Mutations in an antibody Fv directed at a HypC/HybG/HupF chaperone

The target was a HypC/HybG/HupF family hydrogenase formation chaperone from the TACK group: MCWGVPGKVVKVEGYSAIVDFGGGSKREVLLVVDDVKEGDFVVVHAGAAIEKIGRDELEELMGYYVEMADDPETKERIKEVMKEWLER

The starting binder was an antibody Fv: VH: QVQLQETGGGLVQPGGSMKISCVTSGFYDPHAPSSWVRQSPGKGLEWVAEIITILISATTYYAPSVKGRFTVSRDDSQNMVYLQMNNLRAEDTGIYYCAQPRKGQSGMYYWGQGTTVTVSS VL: DIVLTQTPLTLPVSPGQRATISCRASQSLDDIPESSLNWYQQKPGQPPKLLVHAASKLASGVPARFSGSGSGTDFTLTIHPVEPEDFATYYCQQDLVAPYTFGGGTKLEIK

The two are predicted to dock like this:
């Protein structure tokens, strides 16, 4: 399984969506999964949303990124992004 | 407290290359975007590129007008962001600003003075 | 790319009056509960200065005589009362999706 980057769906437009990756970075990605709507969480690889995930899966995936981070400041930023996404 | 300063601008011929730099004094946050914005009399303000750490990786994005020709990079140990500009064209002429957001706000709050890039025969 | 159209191109006003500047987007900028629209002021020889972010939130240090409003595709920057130091060019910018495009500008001039 290749690494995927989680993001929160801001808008859906046909076969694409605007996805927020945190820190104000919002990009258009191709949707290769069905039934994606605003507020959903997706896993993005190579410019495409390849999986829709729930809140529990998001927490698990972000937890792996926290473990992979080399320094406490980056760990805290990943947690802040996750908290912000789960509250909106 | 945060101050940005661009350097490295000047005159270059079409097809040439130039590298410009931005130094941040004060707090530097790699998880916030560092952006390049240019301005010319004919085209006004144009966002050019950004570099930002997403999760654990530095990630770059480019405007379509410069993608494939420009490369943004950074040296976090020196609080430096760079813009390498290759295959320059007349329409790349302008004042190049670096800009960064303020924590807790969107938009670009901190701006440098700009450095002028002139692409002319 | 999202196109931002500002009107008017030039706005003559006298100090003490109200200035109203419009920005229209080619598609909705809503990122509910906010809109991804920023306003900047620029004086000759200076970089842009952020005035408003998220359509209506004043940036740090910006006087209360500035205000932003709007949603969807239609946005307004209001200056009331206009002070002598407010004569400058004003730009809107969207940050909903890259590339983060700017409007063409509105020059506020003394009448």
């Amino acid at each position: 399984m290749c690494w995927g980057v989680p993001g929160k769906v801001v808008k859906v437009e046909g076969y694409s969506a605007i996805v927020d990756f945190g820190g104000g970075s919002k990009r258009e990605v191709l949707l290769v999964v069905d039934d994606v709507k605003e507020g959903d969480f997706v896993v993005v690889h190579a410019g495409a949303a390849i999986e829709k995930i729930g809140r529990d899966e998001l927490e698990e995936l972000m937890g792996y990124y926290v473990e992979m981070a080399d320094d406490p400041e980056t760990k805290e930023r990943i947690k802040e992004v996750m908290k912000e996404w789960l509250e909106r | 407290q945060v101050q940005l300063q661009e350097t490295g601008g000047g005159l270059v011929q079409p097809g040439g290359s130039m590298k410009i730099s931005c130094v941040t004094s004060g707090f530097y946050d790699p998880h916030a975007p560092s952006s390049w914005v240019r301005q010319s009399p004919g085209k006004g303000l144009e966002w050019v590129a950004e570099i930002i750490t997403i999760l654990i990786s530095a990630t770059t994005y480019y405007a379509p007008s410069v993608k494939g020709r420009f490369t943004v990079s950074r040296d976090d140990s020196q609080n430096m962001v760079y813009l390498q500009m290759n295959n320059l064209r007349a329409e790349d002429t302008g004042i190049y600003y670096c800009a960064q957001p303020r924590k807790g706000q969107s938009g670009m709050y901190y701006w440098g003075q700009g450095t002028t890039v002139t692409v002319s025969s | 790319d999202i196109v931002l159209t500002q009107t008017p191109l030039t706005l003559p006003v006298s100090p003490g009056q109200r200035a109203t500047i419009s920005c229209r987007a080619s598609q909705s900028l809503d990122d509910i509960p906010e809109s991804s629209l920023n306003w900047y002021q620029q004086k000759p020889g200076q970089p842009p200065k952020l005035l408003v972010h998220a359509a209506s939130k004043l940036a740090s240090g910006v006087p209360a005589r500035f205000s932003g409003s709007g949603s969807g595709t239609d946005f307004t920057l209001t200056i009331h009362p206009v002070e002598p130091e407010d004569f400058a060019t004003y730009y809107c910018q969207q940050d909903l999706v890259a590339p983060y495009t700017f409007g063409g500008g509105t020059k506020l001039e003394i009448k």

Numbering runs sequentially along each chain. Binder residues carry VH or VL, and all others are the target's. The structures were models, and every gain, loss or lack of change in binding was computed rather than measured.

The site had a hydrophobic side and a basic side. In CDR-H2, VH I54, VH L55 and VH I56 covered target P6, F21, M62, Y65, M68, A69 and I78, while CDR-H1 met the helix bearing T74 and R77. CDR-L1 and CDR-L3 lay across the strands carrying V10, K11, I18, K26 and R27.

The first mutant, VL S36D, was predicted to strengthen binding and became the incumbent. This CDR-L1 serine had hydrogen-bonded to target K26, and the aspartate formed a salt bridge instead, probably a better match for the charged amine. Backbone hydrogen bonds also appeared between VL S28 and target K11, and between VL D95 and target K26.

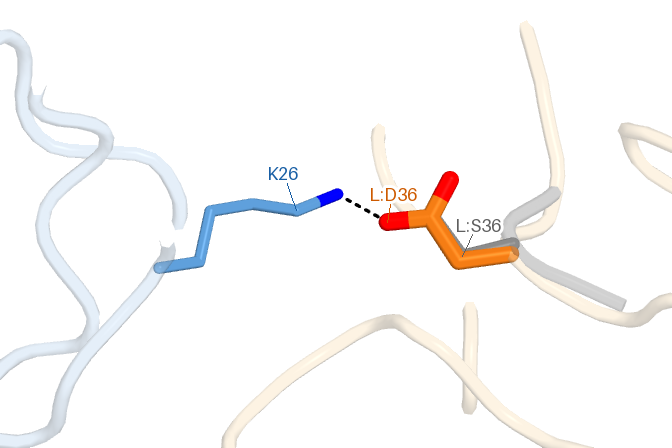
VL S36D beside target K26, with the old side chain gray, the new one orange and the target residue blue. The close-ups each come from a single predicted structure, whose polar contacts are dashed; the text follows the consensus of the predictions, so the two can differ.

Adding VH Q105E and VL P33D/A98D made predicted binding stronger again, and all three were kept. In CDR-L1, VL D33 paired with target R88, where the proline had had no regular partner. In CDR-L3, VL D98 lacked the alanine's main-chain hydrogen bond to K26 but stayed against R27 and formed a salt bridge with it. VH 105 in CDR-H3 made no lasting contact either way. Charge complementarity was the likely benefit, although no mutation was isolated.

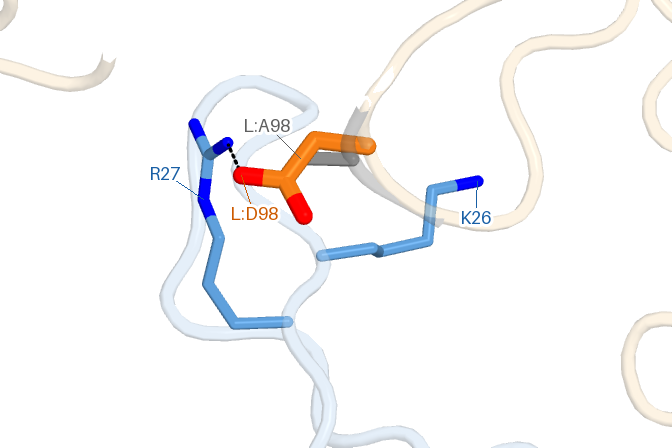
VL A98D with target K26 and R27.

VH P30K/H31F with VL Y100F was predicted to weaken binding and was dropped. In CDR-H1, VH K30 gained a salt bridge to target D71, while VH F31 lay against E73, T74 and R77 without the histidine's hydrogen bond to T74. In CDR-L3, VL F100 rested on R27 but lost the tyrosine's bonds to the G24 and K26 backbone. The salt bridge from VH D29 to target R77 also went, as did CDR-L1 backbone bonds to K11 and R88. These polar losses may have outweighed the new packing.

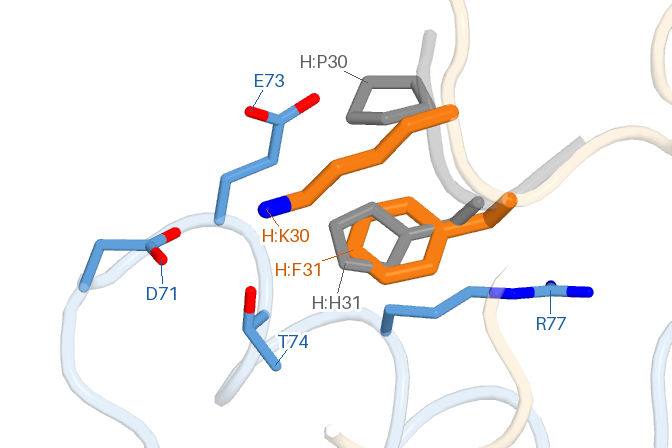
VH P30K/H31F with target D71, E73, T74 and R77.

On its own, VH P30K was predicted to be neutral, so the incumbent stayed. The lysine again reached target D71, which the proline had not. A surface ion pair often barely repays the cost of shedding water, and that may have applied here.

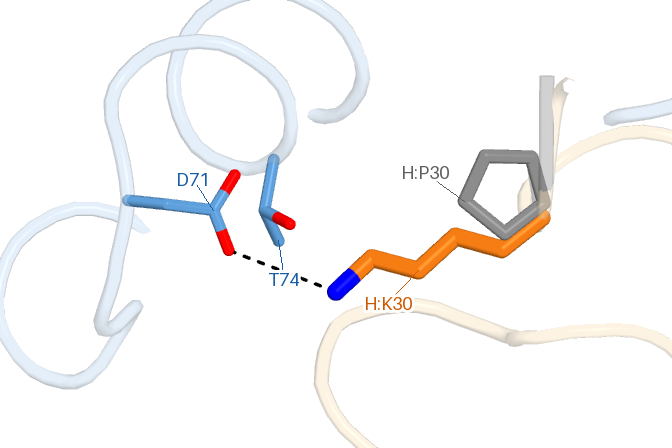
VH P30K with target D71 and T74.

VH D29E/I52L with VL Q27K/D98R was predicted to destabilize the complex severely. The mutant could not be placed reliably, so its contacts were unknown. Previously, VH I52 had touched target G23, VL Q27 had grazed E13, and both aspartates had paired with R77 and R27 respectively. An arginine facing target R27 was the obvious suspect, but it could not be separated from the other mutations.

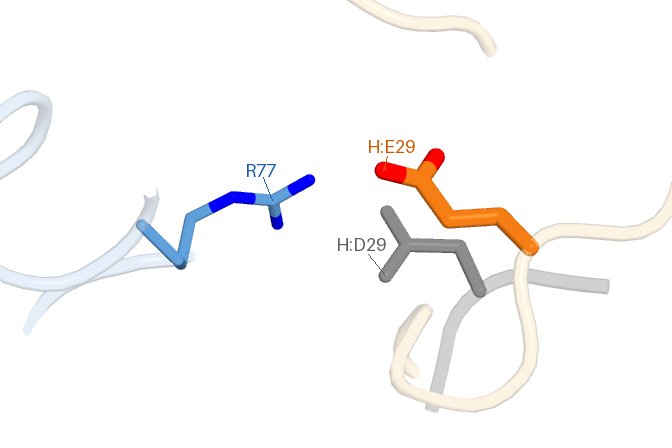
VH D29E near target R77, with the mutant laid onto the earlier design's pose.

For VH H31F/I52V with VL D98E/Y100F, predicted binding was weaker. VL E98 preserved the salt bridge to target R27, but the smaller VH V52 left G23 and only brushed S25 and R27. Both phenylalanines again offered packing without hydrogen bonds, and VL contacts with K26, R27 and R88 were lost elsewhere. The cost may have been spread over several small losses.

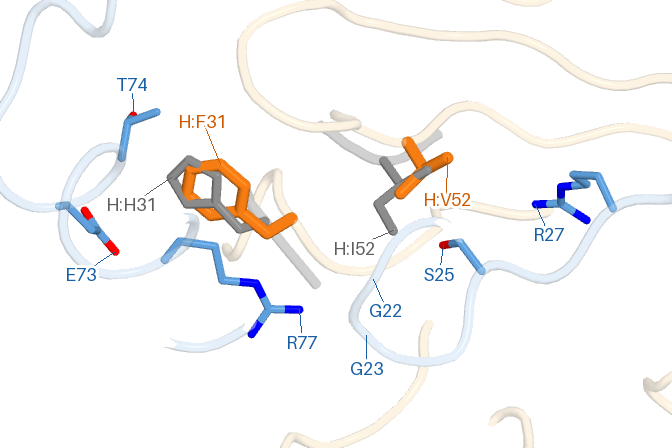
VH H31F/I52V with target G23, S25, R27, T74 and R77.

VH P30K/H31F with VL S35T/Y100F was predicted to stabilize the complex, and this mutant became the incumbent. VH K30 paired with target D71 and also hydrogen-bonded to T74, the partner that VH H31 had held. VH F31 covered E73, T74 and R77, and VL F100 traded its backbone bonds for packing against R27. VL I32 gained a main-chain hydrogen bond to V10 and nestled against V10 and E38, while VH D29 lost R77, VH I52 lost G23 and VL D31 lost R88.

Only VL S35T distinguished this from the weaker triple mutant, yet neither serine nor threonine held a contact there. The branched side chain may have shaped CDR-L1 to seat VL I32, but the contacts did not establish that.

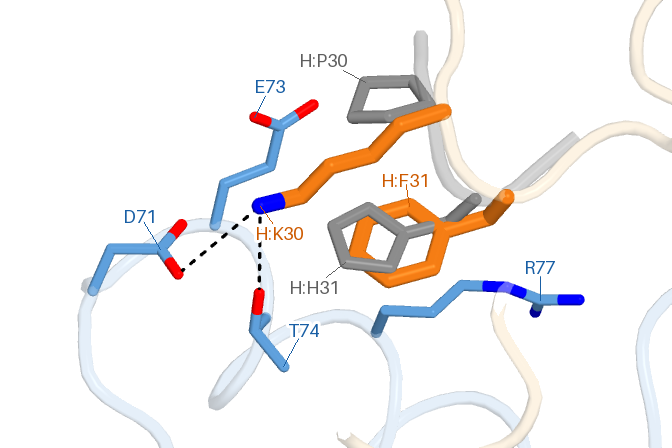
VH P30K/H31F with target D71, E73, T74 and R77.

VH A32T left predicted binding essentially unchanged and was not retained. Neither side chain at this CDR-H1 position engaged the target consistently, and extra CDR-L3 packing against target K11 and I18 brought no evident benefit.

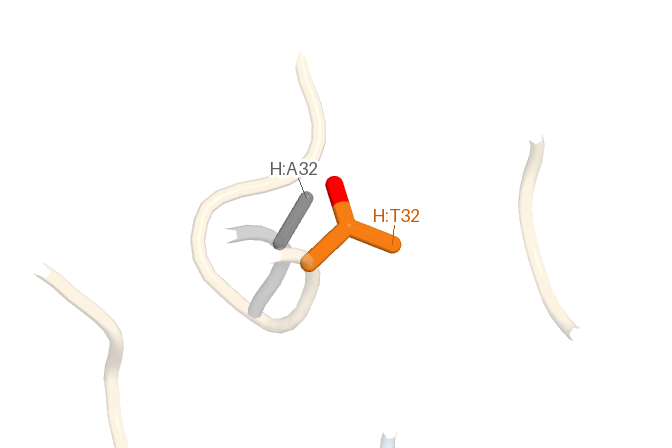
VH A32T, with no target residue close enough to be drawn.

VL L29S/D33Y/F100D was expected to reduce affinity sharply. VL Y33 leaned on target K11 and hydrogen-bonded to E38, but gave up the salt bridges that the aspartate by then made with K8 and R88. VL D100 lost the ring's contact with R27 without forming an ion pair, so an acid near that arginine was not enough. VL 29 was marginal before and after, although its neighbours VL S28 and VL D30 lost their backbone bonds to K11. Lost charge pairing and lost packing probably both contributed.

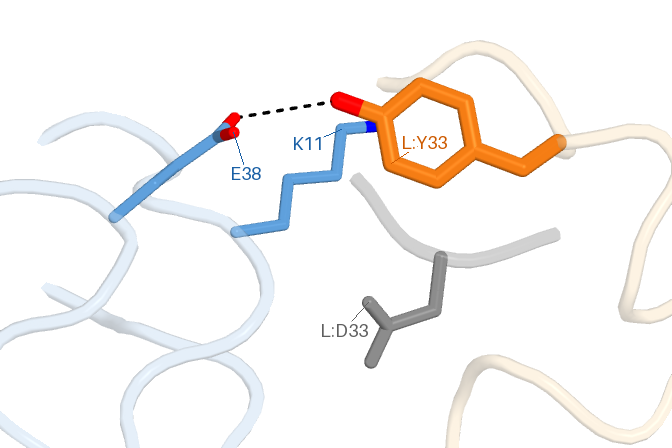
VL D33Y with target K11 and E38, the old binder laid onto the new pose.

VH I54P/L55I with VL S28G/I32L was predicted to be deleterious. VH I55 and VL L32 kept their predecessors' partners, and VH P54 added target V5 to F21. However, VL G28 lost the backbone bond to K11, and VH I56 slipped off A69, while VH K103 gained a salt bridge to E80. Proline and glycine both alter backbone preferences, so loop geometry may have mattered more than these modest contact changes.

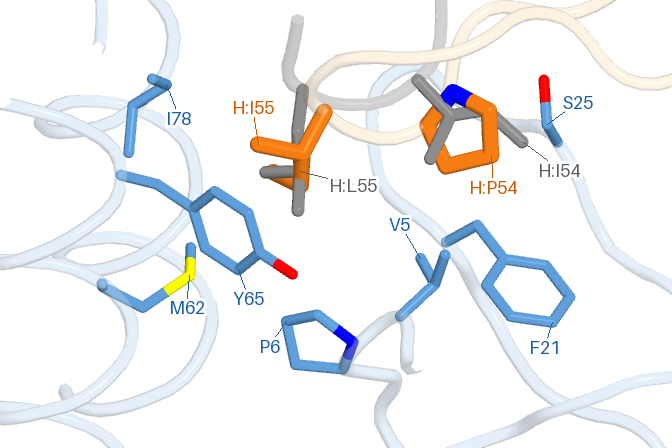
VH I54P/L55I with target V5, P6, F21, M62, Y65 and I78.

With VH I54Y and VL D30Q/D31S/D98W, predicted binding was much weaker. VH Y54 still met target F21, and VL Q30 kept the backbone bond to K11. VL S31 stayed on V10 but lost the salt bridge to K26, and VL W98 replaced the ion pair at R27 with packing. Stripping acids from the loops facing these basic strands was the most plausible cause.

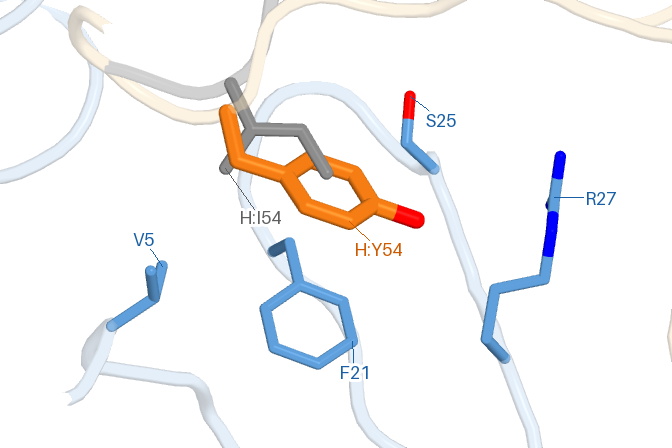
VH I54Y with target V5, F21, S25 and R27.

VH I52L/I56T with VL D36E/F100L was predicted to weaken binding greatly. No trustworthy arrangement of the complex emerged, leaving only the old contacts as a guide. VH I52 had been peripheral, but VH I56 had covered target Y65, M68 and A69, a surface likely to suit threonine less well. The VL mutations lengthened the acid paired with K26 and removed the ring against R27. Any of these could have contributed.

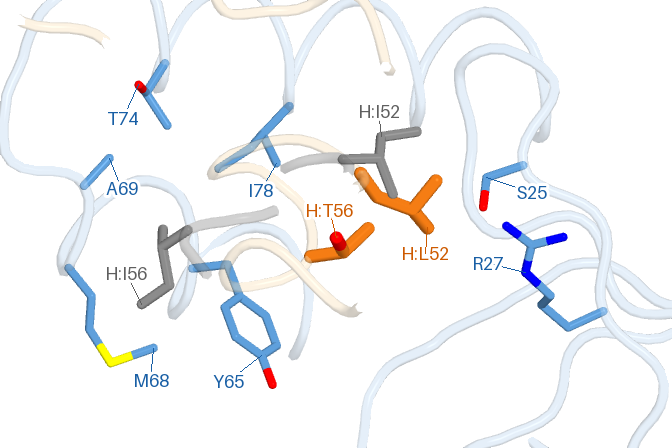
VH I52L/I56T near target S25, R27, Y65, M68 and A69, with the mutant laid onto the earlier design's pose.

VH K30P/I52E/A58E with VL D33E was predicted to be strongly deleterious. VL E33 retained the salt bridges to target K8 and R88. The restored VH P30 touched T74 and R77 but lacked the lysine's bonds to D71 and T74. VH F31 came off E73 and T74, and VH L55 off P6, although VH D29 regained R77. Neither new CDR-H2 glutamate found a firm partner. A rearranged CDR-H1 and unpaired charge beside the hydrophobic patch were both credible explanations.

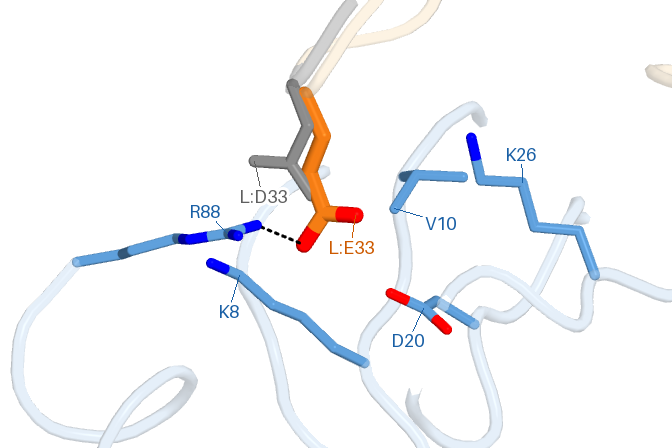
VL D33E with target K8, V10, D20, K26 and R88.

VH L55A with VL L29F/D30R was expected to reduce affinity by a large margin. The Fv adopted a different pose, in which VL R30 paired with target E13 instead of bonding to K11, and the formerly marginal VL 29 had no stable contact. VH L55 had spanned P6, M62, Y65 and I78, whereas the alanine reached only Y65 and M68. Loss of a hydrophobic anchor seemed likely, though the charge reversal in CDR-L1 could also have moved the binder.

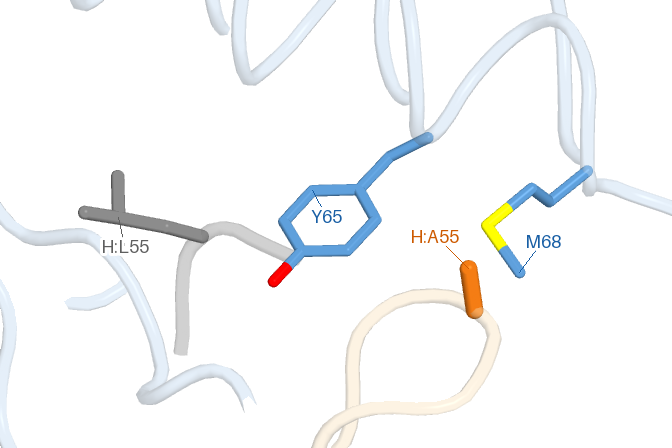
VH L55A with target Y65 and M68, the old binder laid onto the new pose.

VL D95N was predicted to be neutral and was not adopted. Neither residue at this CDR-L3 position held a persistent target contact in this background, which probably made the charge dispensable.

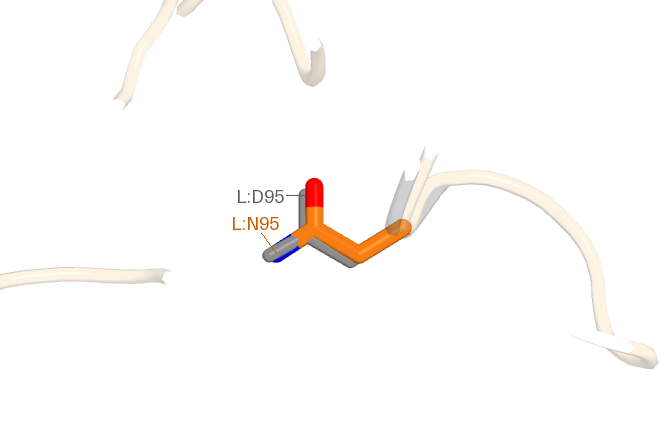
VL D95N, with no target residue close enough to be drawn.

The best design was the seventh mutant, which carried VH P30K/H31F and VL P33D/S35T/S36D/A98D/Y100F. Its interface was modelled with confidence, and its predicted binding was far stronger than that of the starting Fv.

Its sequence was: VH: QVQLQETGGGLVQPGGSMKISCVTSGFYDKFAPSSWVRQSPGKGLEWVAEIITILISATTYYAPSVKGRFTVSRDDSQNMVYLQMNNLRAEDTGIYYCAQPRKGESGMYYWGQGTTVTVSS VL: DIVLTQTPLTLPVSPGQRATISCRASQSLDDIDETDLNWYQQKPGQPPKLLVHAASKLASGVPARFSGSGSGTDFTLTIHPVEPEDFATYYCQQDLVDPFTFGGGTKLEIK

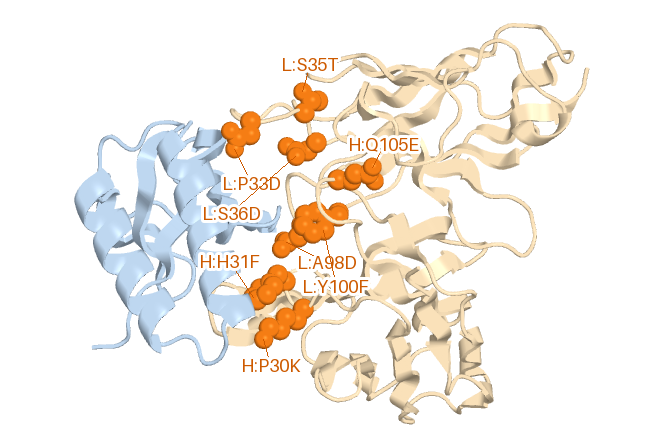
The whole final complex, with the target pale blue, the binder pale orange and the side chains that differ from the start as orange spheres.

Against the target's basic side, the predictions favored well-placed acids: VL D31, VL E34 and VL D36 around K26, VL D33 between K8 and R88, and VL D98 with VH E50 at R27. Of these, only VL D36 was shown to help as a single mutation. On the hydrophobic side they favored keeping the large aliphatic VH I54, VH L55 and VH I56, and at the strand bearing V10, the packing and main-chain bond of VL I32. VH K30 and VH F31 on the helix, with VL F100 against R27, were favored only as a set that included VL S35T.

The disfavored mutants all carried several mutations, so the warnings were less certain. They argued against removing or reversing the acids facing target K8, K26, R27 and R88, shrinking the CDR-H2 hydrophobes or placing unpaired charge beside them, losing the aromatic ring at VL 100, and putting proline at VH 54 or glycine at VL 28.